# Nanobody edits against a Paenibacillus DUF6932 family protein

Target, a DUF6932 family protein from Paenibacillus: MEKTFLDTGNLEAGIHTYKIDTFERQFVSGFPESVSRSAIYENFRKWIEMLLSILPPRCVWLDGSFLTKKTNPNDIDLIIFYEPEDFTNADLAAKVQHHVNVVSRNMNCDAYLCFTFDHWDPADLQNLPNEVRISRTYWMGQFSYDRQMNPKGMVKFSQEEIMSKLIGGVTK

Starting nanobody, numbered sequentially: QVQLVESGGGLVQAGGSLRLSCAASGSFVRRFIMGWYRQAPGKQRELVAAIGSNGNTDYADSVKGRFTLSRDNAKNTVYLQMNSLKPEDTAVYYCNVRLLGGYWGQGTQVTVSS

Co-folded model of the target and the binder:
């Protein structure tokens, strides 16, 4: 369900779970005068589909001027979530890290990898470096307000929604 | 906050064996890939072996069949058993928690004489 733009131009506050088709309608088709949004969205689609073929993330958060009324944003800001155990070998970890940190920069995606610990025993959280343990909260803070401290909303894609793009058009 | 302490290096003749240990400061490391890297003088640091939380291991081609990586999660420790050592294995060996960047041990010197 599409969320409302505030009079600041920001999306209404919160982390809103979107379907990819609803996102495209609101933030791409909904800006017919934009000269950048369609190309950026095309690159994002290619980039996320490549990431899915490597290792599907647990979820993705989107932010930045792409989620505002700005006619011509320059990129999509992304946080790509995994649990540490999702990385079963060093080659897989290297491929994901390269895709998120390097390939993204050539595809209009300002992407960052972030860990979650939702299934961890409390004992394992002890002695985990604080900057790692609080990284999700850090991104919530960075993404939830603009420079003038106005609230702004974010978009979340669930793993199920992301995966539907690989399955829904071809495989039955 | 993460401390990694490598041990077990030394001088050994070609064909010999050494066992390196890397002890970590917290049980969180059992959830991550642990890697051993090495750096010879004048060369870049390279991945030698890695072990995942599920026990899967990966090895550089130059060490396959000679090196074995294992982990003991009760002790927060990984072990690199190095057999059939060659002079080209001479390097400082480091352990690291993969994808947590910036957390390295002090290194342990391995010297293999011909």
């Amino acid at each position: 369900m599409e969320k409302t733009f505030l009079d600041t131009g920001n999306l209404e506050a919160g982390i809103h779970t979107y379907k990819i088709d609803t996102f495209e309608r609101q933030f791409v088709s909904g800006f017919p005068e934009s000269v950048s949004r369609s190309a950026i969205y095309e690159n994002f689609r290619k980039w996320i589909e490549m990431l899915l073929s490597i290792l599907p993330p647990r979820c993705v958060w989107l932010d930045g001027s792409f989620l505002t009324k700005k006619t011509n944003p320059n990129d999509i800001d992304l946080i790509i979530f995994y649990e540490p155990e999702d990385f079963t070998n060093a080659d897989l970890a290297a491929k994901v890290q390269h895709h998120v940190n390097v390939v993204s920069r050539n595809m209009n995606c300002d992407a960052y990898l972030c860990f979650t610990f939702d299934h961890w025993d409390p004992a394992d959280l002890q002695n985990l470096p604080n900057e790692v343990r609080i990284s999700r909260t850090y991104w919530m803070g960075q993404f939830s307000y603009d420079r003038q401290m106005n609230p702004k909303g974010m978009v979340k894609f669930s793993q199920e929604e992301i995966m539907s793009k690989l399955i829904g058009g071809v495989t039955k | 906050q993460v401390q990694l302490v490598e041990s077990g290096g030394g001088l050994v003749q070609a064909g010999g064996s050494l066992r390196l240990s890397c002890a970590a400061s917290g049980s969180f490391v059992r959830r991550f890939i642990m890697g051993w890297y090495r750096q010879a003088p004048g060369k870049q640091r390279e991945l030698v072996a890695a072990i995942g939380s599920n026990g899967n291991t990966d090895y550089a081609d130059s060490v396959k069949g000679r090196f074995t990586l294992s982990r003991d999660n009760a002790k927060n420790t990984v072990y690199l058993q190095m057999n059939s050592l060659k002079p080209e294995d001479t390097a400082v060996y480091y352990c690291n928690v993969r994808l947590l960047g910036g957390y390295w041990g002090q290194g342990t010197q391995v010297t293999v004489s011909s």

All structures and binding outcomes described here were computed predictions, not measurements.

## N to L at position 54, L to V at position 100

In the starting nanobody, the initial reference, N54 in CDR2 grazed target T88 and L100 in CDR3 rested against target V132. Editing both brought a large predicted loss. L54 found no stable partner, V100 shifted to target F115, and binder L99 left target F87, A93 and Q97. The shorter valine may have displaced CDR3, although neither edit was isolated.

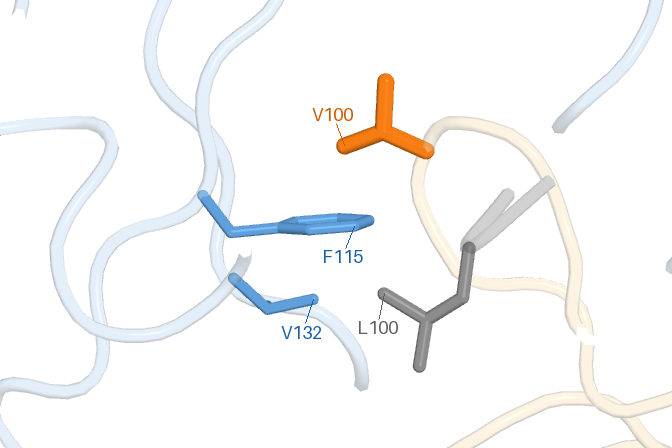
L to V at position 100, with the old side chain gray, the new one orange, and target F115 and V132 blue. These views use one predicted model apiece and draw its polar contacts as dashes; only those that persist from model to model count as bonds in the text.

## R to K at position 98, L to Y at position 100

This design altered two CDR3 residues: R98, which skimmed target A90, A93, A94 and Q97, and L100, beside target V132. A predicted loss followed. Y100 added contacts including target L113, F115 and S135, but K98 had no lasting contact and binder L99 again left its site. The added contacts apparently did not repay that displacement.

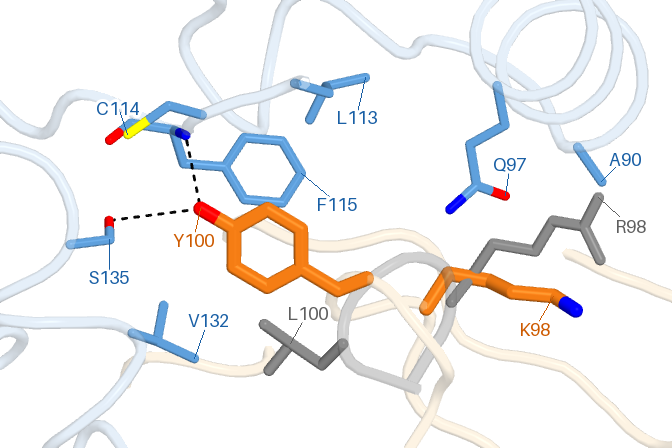
R to K at position 98 and L to Y at position 100, with target Q97, F115 and V132.

## R to I at position 31

R31 in CDR1 lay against target E85 and W120 and formed salt bridges with E85, D121 and D124. Isoleucine caused a large predicted loss, and the nanobody could no longer be placed reliably. A short, branched, nonpolar side chain probably suited this acidic patch poorly.

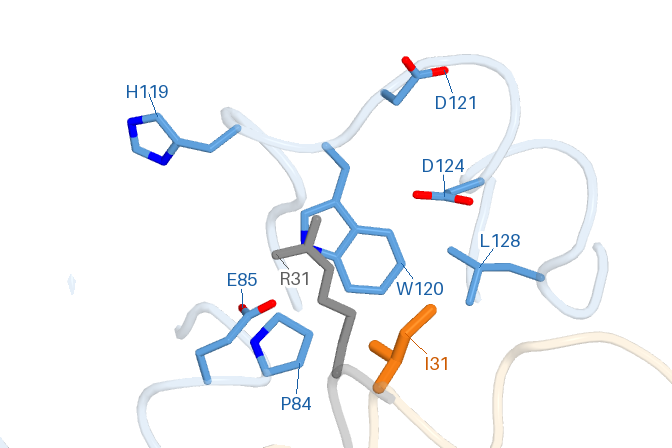
R to I at position 31, with target E85, W120, D121 and D124.

## R to H at position 30, F to M at position 32

Within CDR1, R30 paired with target D121 and D124, while F32 nestled among target P84, F115, W120 and L128. The design showed a predicted loss. H30 made only a hydrogen bond to target D124, and M32 lost target F115 and L128. Weaker charge pairing and poorer hydrophobic filling could both have contributed.

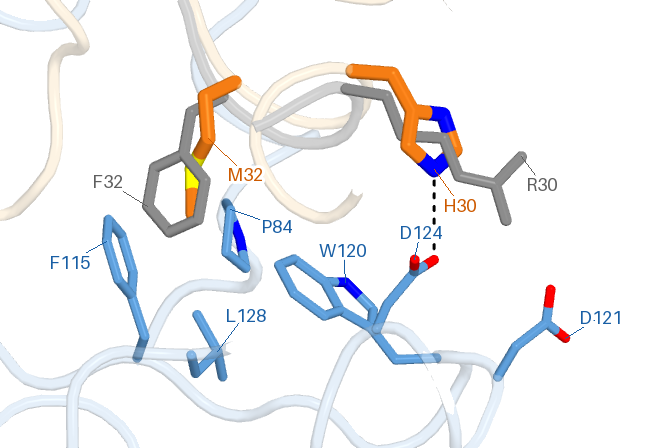
R to H at position 30 and F to M at position 32, with target F115, W120 and D124.

## G to D at position 26, L to F at position 100

G26 in CDR1 brushed target N127, and binder L100 contacted target V132. The result was a predicted loss. D26 settled against target N127, while F100 traded target V132 for L113 and F115. That trade, or added negative charge near an acidic surface, may have been responsible.

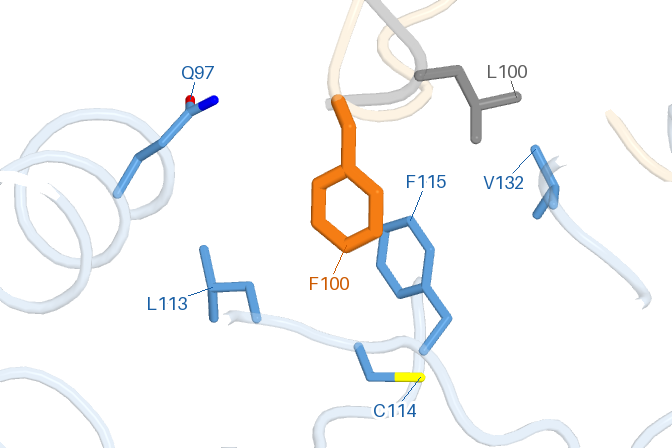
L to F at position 100, with target L113, F115 and V132.

## S to H at position 53, N to L at position 56

S53 and N56 in CDR2 only just reached target E85 and T88, respectively. Predicted binding was essentially unchanged, and the edits were not kept. H53 leaned on target E85 while L56 stayed marginal, suggesting that little useful surface was buried.

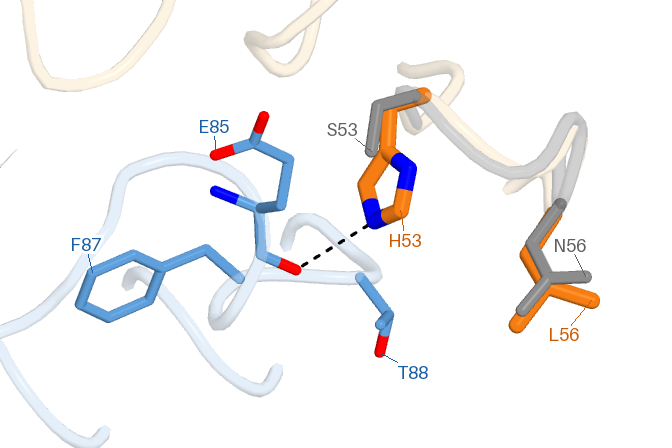
S to H at position 53 and N to L at position 56, with target E85 and T88.

## F to R at position 32

Binder F32 occupied the hydrophobic patch of target P84, F115, W120 and L128. With arginine, the predicted loss was large and no dependable binding arrangement emerged. Burying a charge among these nonpolar side chains was probably too costly.

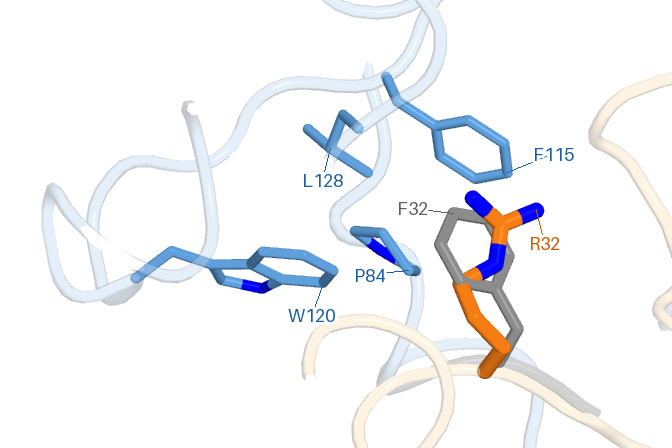
F to R at position 32, with target P84, F115, W120 and L128.

## R to F at position 31, D to E at position 58

Binder R31 engaged the acidic patch, and D58 in CDR2 hydrogen-bonded to the target A90 backbone. The prediction held level, so the reference stayed. F31 lay against target E85, W120 and D124, and the longer E58 bonded to the backbones of target A90 and D91. Ring packing, the added reach of E58, or both may have offset the lost salt bridges.

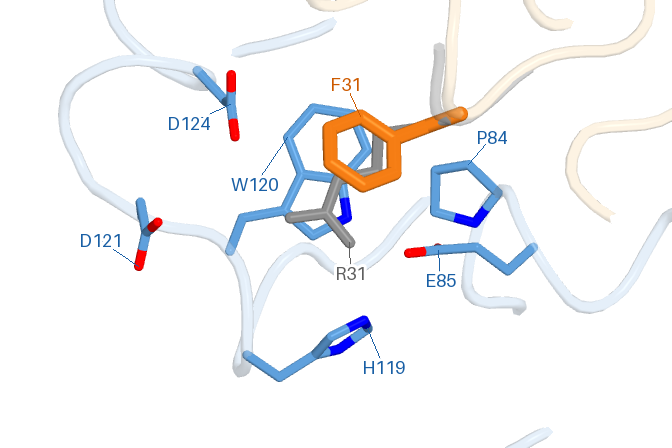
R to F at position 31, with target E85, W120 and D124.

## S to I at position 27, F to S at position 28

In CDR1, S27 hydrogen-bonded to target D124, and F28 covered target W120, N127, L128 and P129. Replacing both produced a large predicted loss and left the nanobody's placement uncertain. Removal of either the hydroxyl at 27 or the ring at 28 could have loosened the loop's hold.

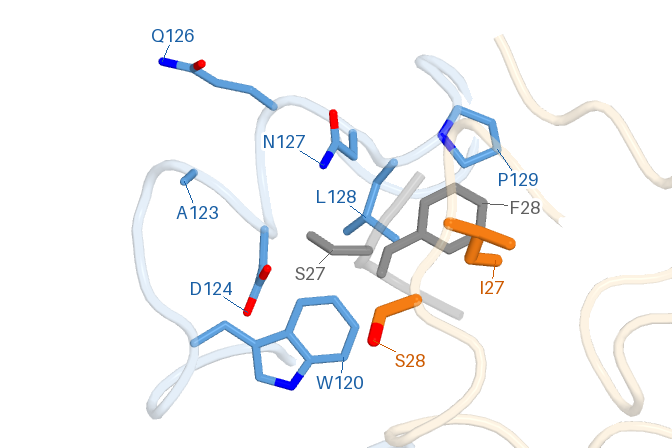
S to I at position 27 and F to S at position 28, with target W120, D124 and L128.

## S to Y at position 53

Binder S53 made only glancing contact with target E85. Tyrosine led to a predicted loss. Its ring pressed against that glutamate, but binder L99 lost target F87, A93 and Q97, suggesting that bulk in CDR2 tilted the nanobody at the expense of CDR3.

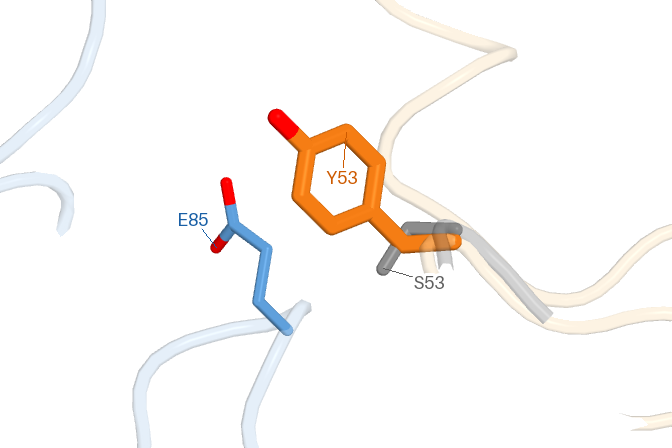
S to Y at position 53, with target E85.

## G to N at position 26, R to P at position 30

Binder G26 lay at the edge of target N127, and binder R30 bridged to target D121 and D124. This pair of edits gave a predicted loss. N26 remained peripheral, P30 had no stable contact, and binder R31 lost its salt bridge to target D121. Proline removed a charge and may also have distorted CDR1.

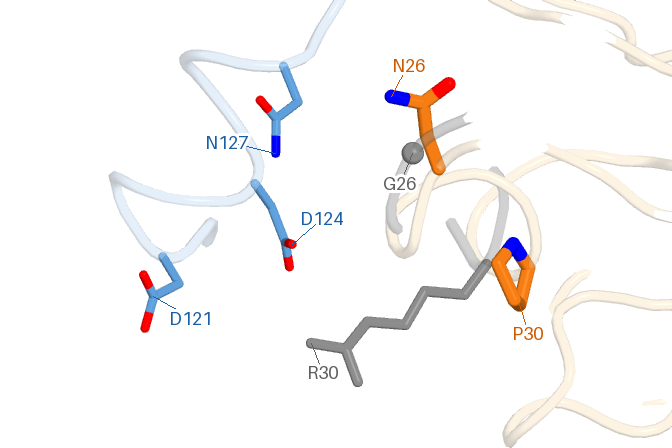
G to N at position 26 and R to P at position 30, with target D121, D124 and N127.

## R to F at position 31, D to H at position 58

In the reference, R31 met the target's acidic patch and D58 held the target A90 backbone. A large predicted loss resulted. F31 touched the same residues as when paired with E58, but H58 disengaged. Because those two designs differed only at position 58, the comparison pointed to the value of an acidic side chain bonding to the target backbone.

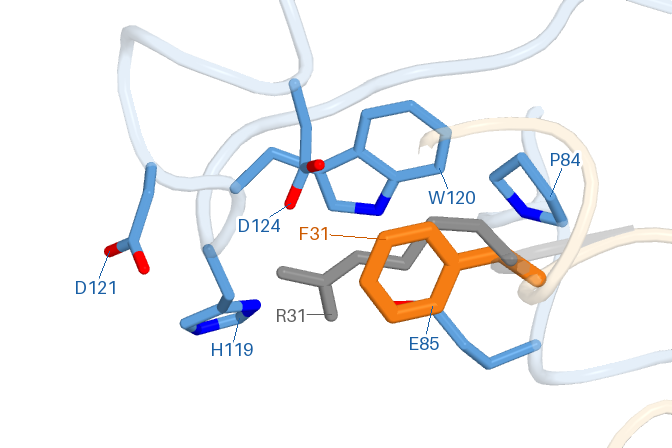
R to F at position 31, with target E85, W120 and D124.

## F to I at position 28, R to Y at position 31

Binder F28 spanned target W120 and N127 to P129, while binder R31 paired with the nearby acids. The design suffered a large predicted loss. Y31 retained target E85, W120 and D124, but I28 kept only target P129, and binder S27 and D58 lost their original hydrogen bonds. The missing ring at 28 was the likelier cause, though it was not tested alone.

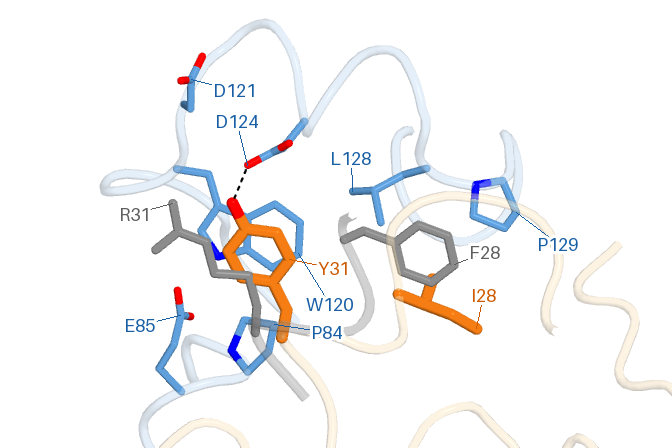
F to I at position 28 and R to Y at position 31, with target W120, D124 and P129.

## L to I at position 100

Binder L100 sat against target V132. Isoleucine made no appreciable difference to the prediction and was not adopted. It kept target V132 and added F115, so a similarly sized aliphatic side chain seemed interchangeable here.

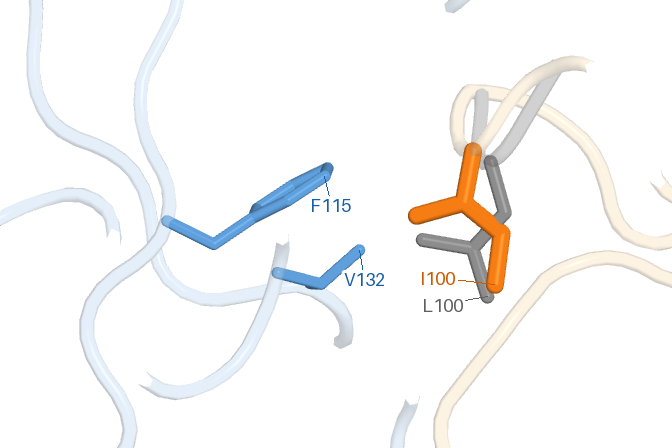
L to I at position 100, with target F115 and V132.

## G to F at position 52, R to K at position 98

G52 in CDR2 scarcely reached target T88, and binder R98 skirted the target helix from A90 to Q97. The edits yielded a large predicted loss, with no reliably modelled complex. There may have been no room for a ring at 52, although K98 had also appeared in an earlier predicted loss.

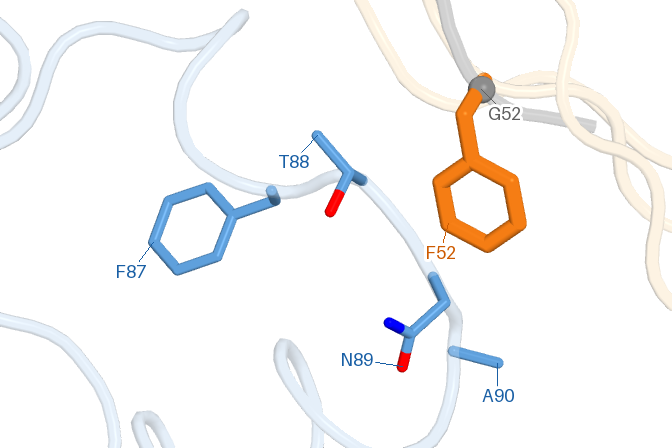
G to F at position 52, with target F87, T88 and N89.

## R to H at position 31, I to L at position 33

Binder R31 contacted target W120 and the acidic patch, and I33 in CDR1 rested on target F87 and N89. Together the edits gave a predicted gain, and this design became the reference. H31 fitted against target E85, W120 and D124, hydrogen-bonding to each, and its backbone bonded to that of E85. L33 contacted target N89 and A90. A compact polar ring plausibly matched the patch better than arginine, but the two edits' contributions were not separated.

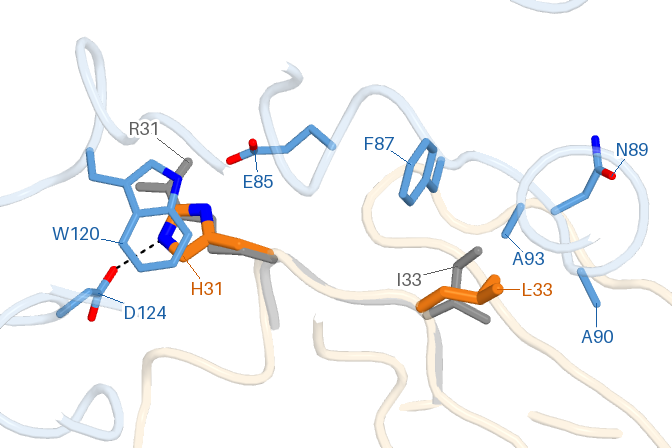
R to H at position 31 and I to L at position 33, with target E85, N89, W120 and D124.

## H to Y at position 31, G to S at position 52

In the new reference, H31 bonded to target E85, W120 and D124, while G52 grazed target T88. Predicted binding stayed about the same, and neither edit was retained. Y31 covered the same residues, bonding to target D124 and the D121 backbone, and S52 met target T88. Another polar ring apparently served comparably in this pairing.

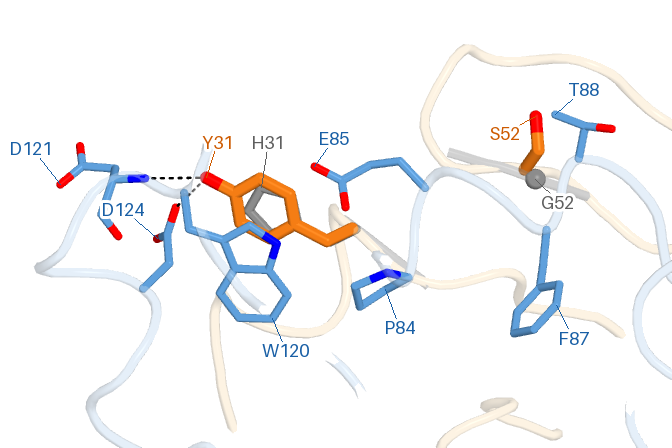
H to Y at position 31 and G to S at position 52, with target T88, W120 and D124.

## R to I at position 98

Binder R98 now lay against target A93 and hydrogen-bonded to target Q97. Isoleucine delivered a predicted gain and was kept. I98 only brushed target A90 and A93, but binder L99 left target P129 and returned to F87, A93 and Q97. Removing the long arginine probably let its neighbour settle against the helix.

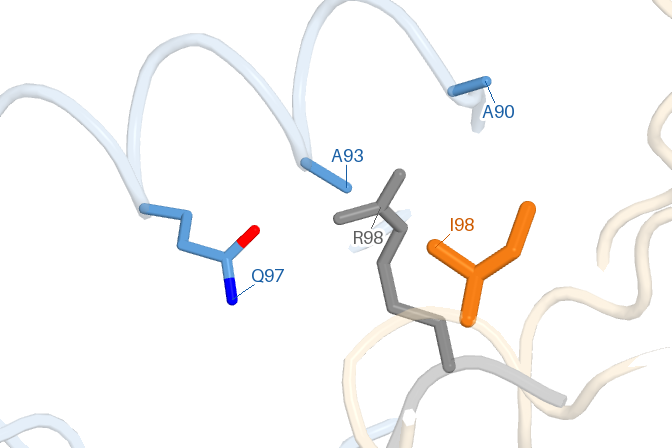
R to I at position 98, with target A90, A93 and Q97.

## The combined edits

The best design carried R to H at position 31, I to L at position 33 and R to I at position 98. It showed a large predicted gain over the start, with a confidently modelled interface.

Its sequence: QVQLVESGGGLVQAGGSLRLSCAASGSFVRHFLMGWYRQAPGKQRELVAAIGSNGNTDYADSVKGRFTLSRDNAKNTVYLQMNSLKPEDTAVYYCNVILLGGYWGQGTQVTVSS

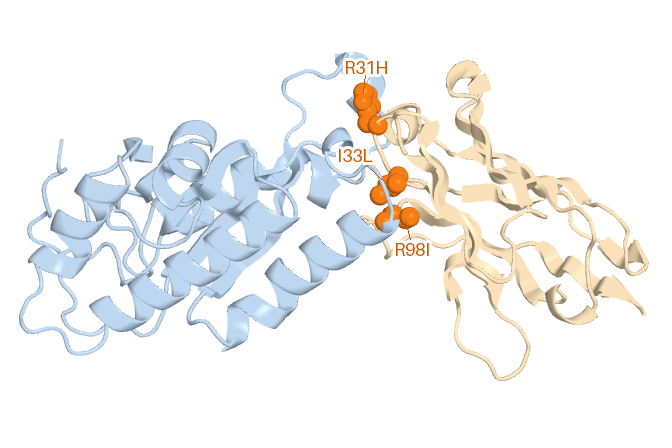
The whole complex, with the target pale blue, the binder pale orange and the edited side chains as orange spheres.

The predictions favored a binder anchored by aromatic F28 and F32 around target W120 and L128. Beside them, a hydrogen-bonding ring at position 31 suited target E85 and D124, supported by binder S27. They also favored an acidic residue at 58 for the target A90 backbone, and medium aliphatic side chains at 33 and 98 to 100, with L99 seated on target F87, A93, Q97 and F115.

The predictions disfavored arginine at 32, isoleucine at 31, tyrosine at 53 and histidine at 58. Less certainly, paired edits argued against removing the ring at 28, replacing R30, or adding rings at 52 or 100. New contacts often failed to help when they displaced existing packing.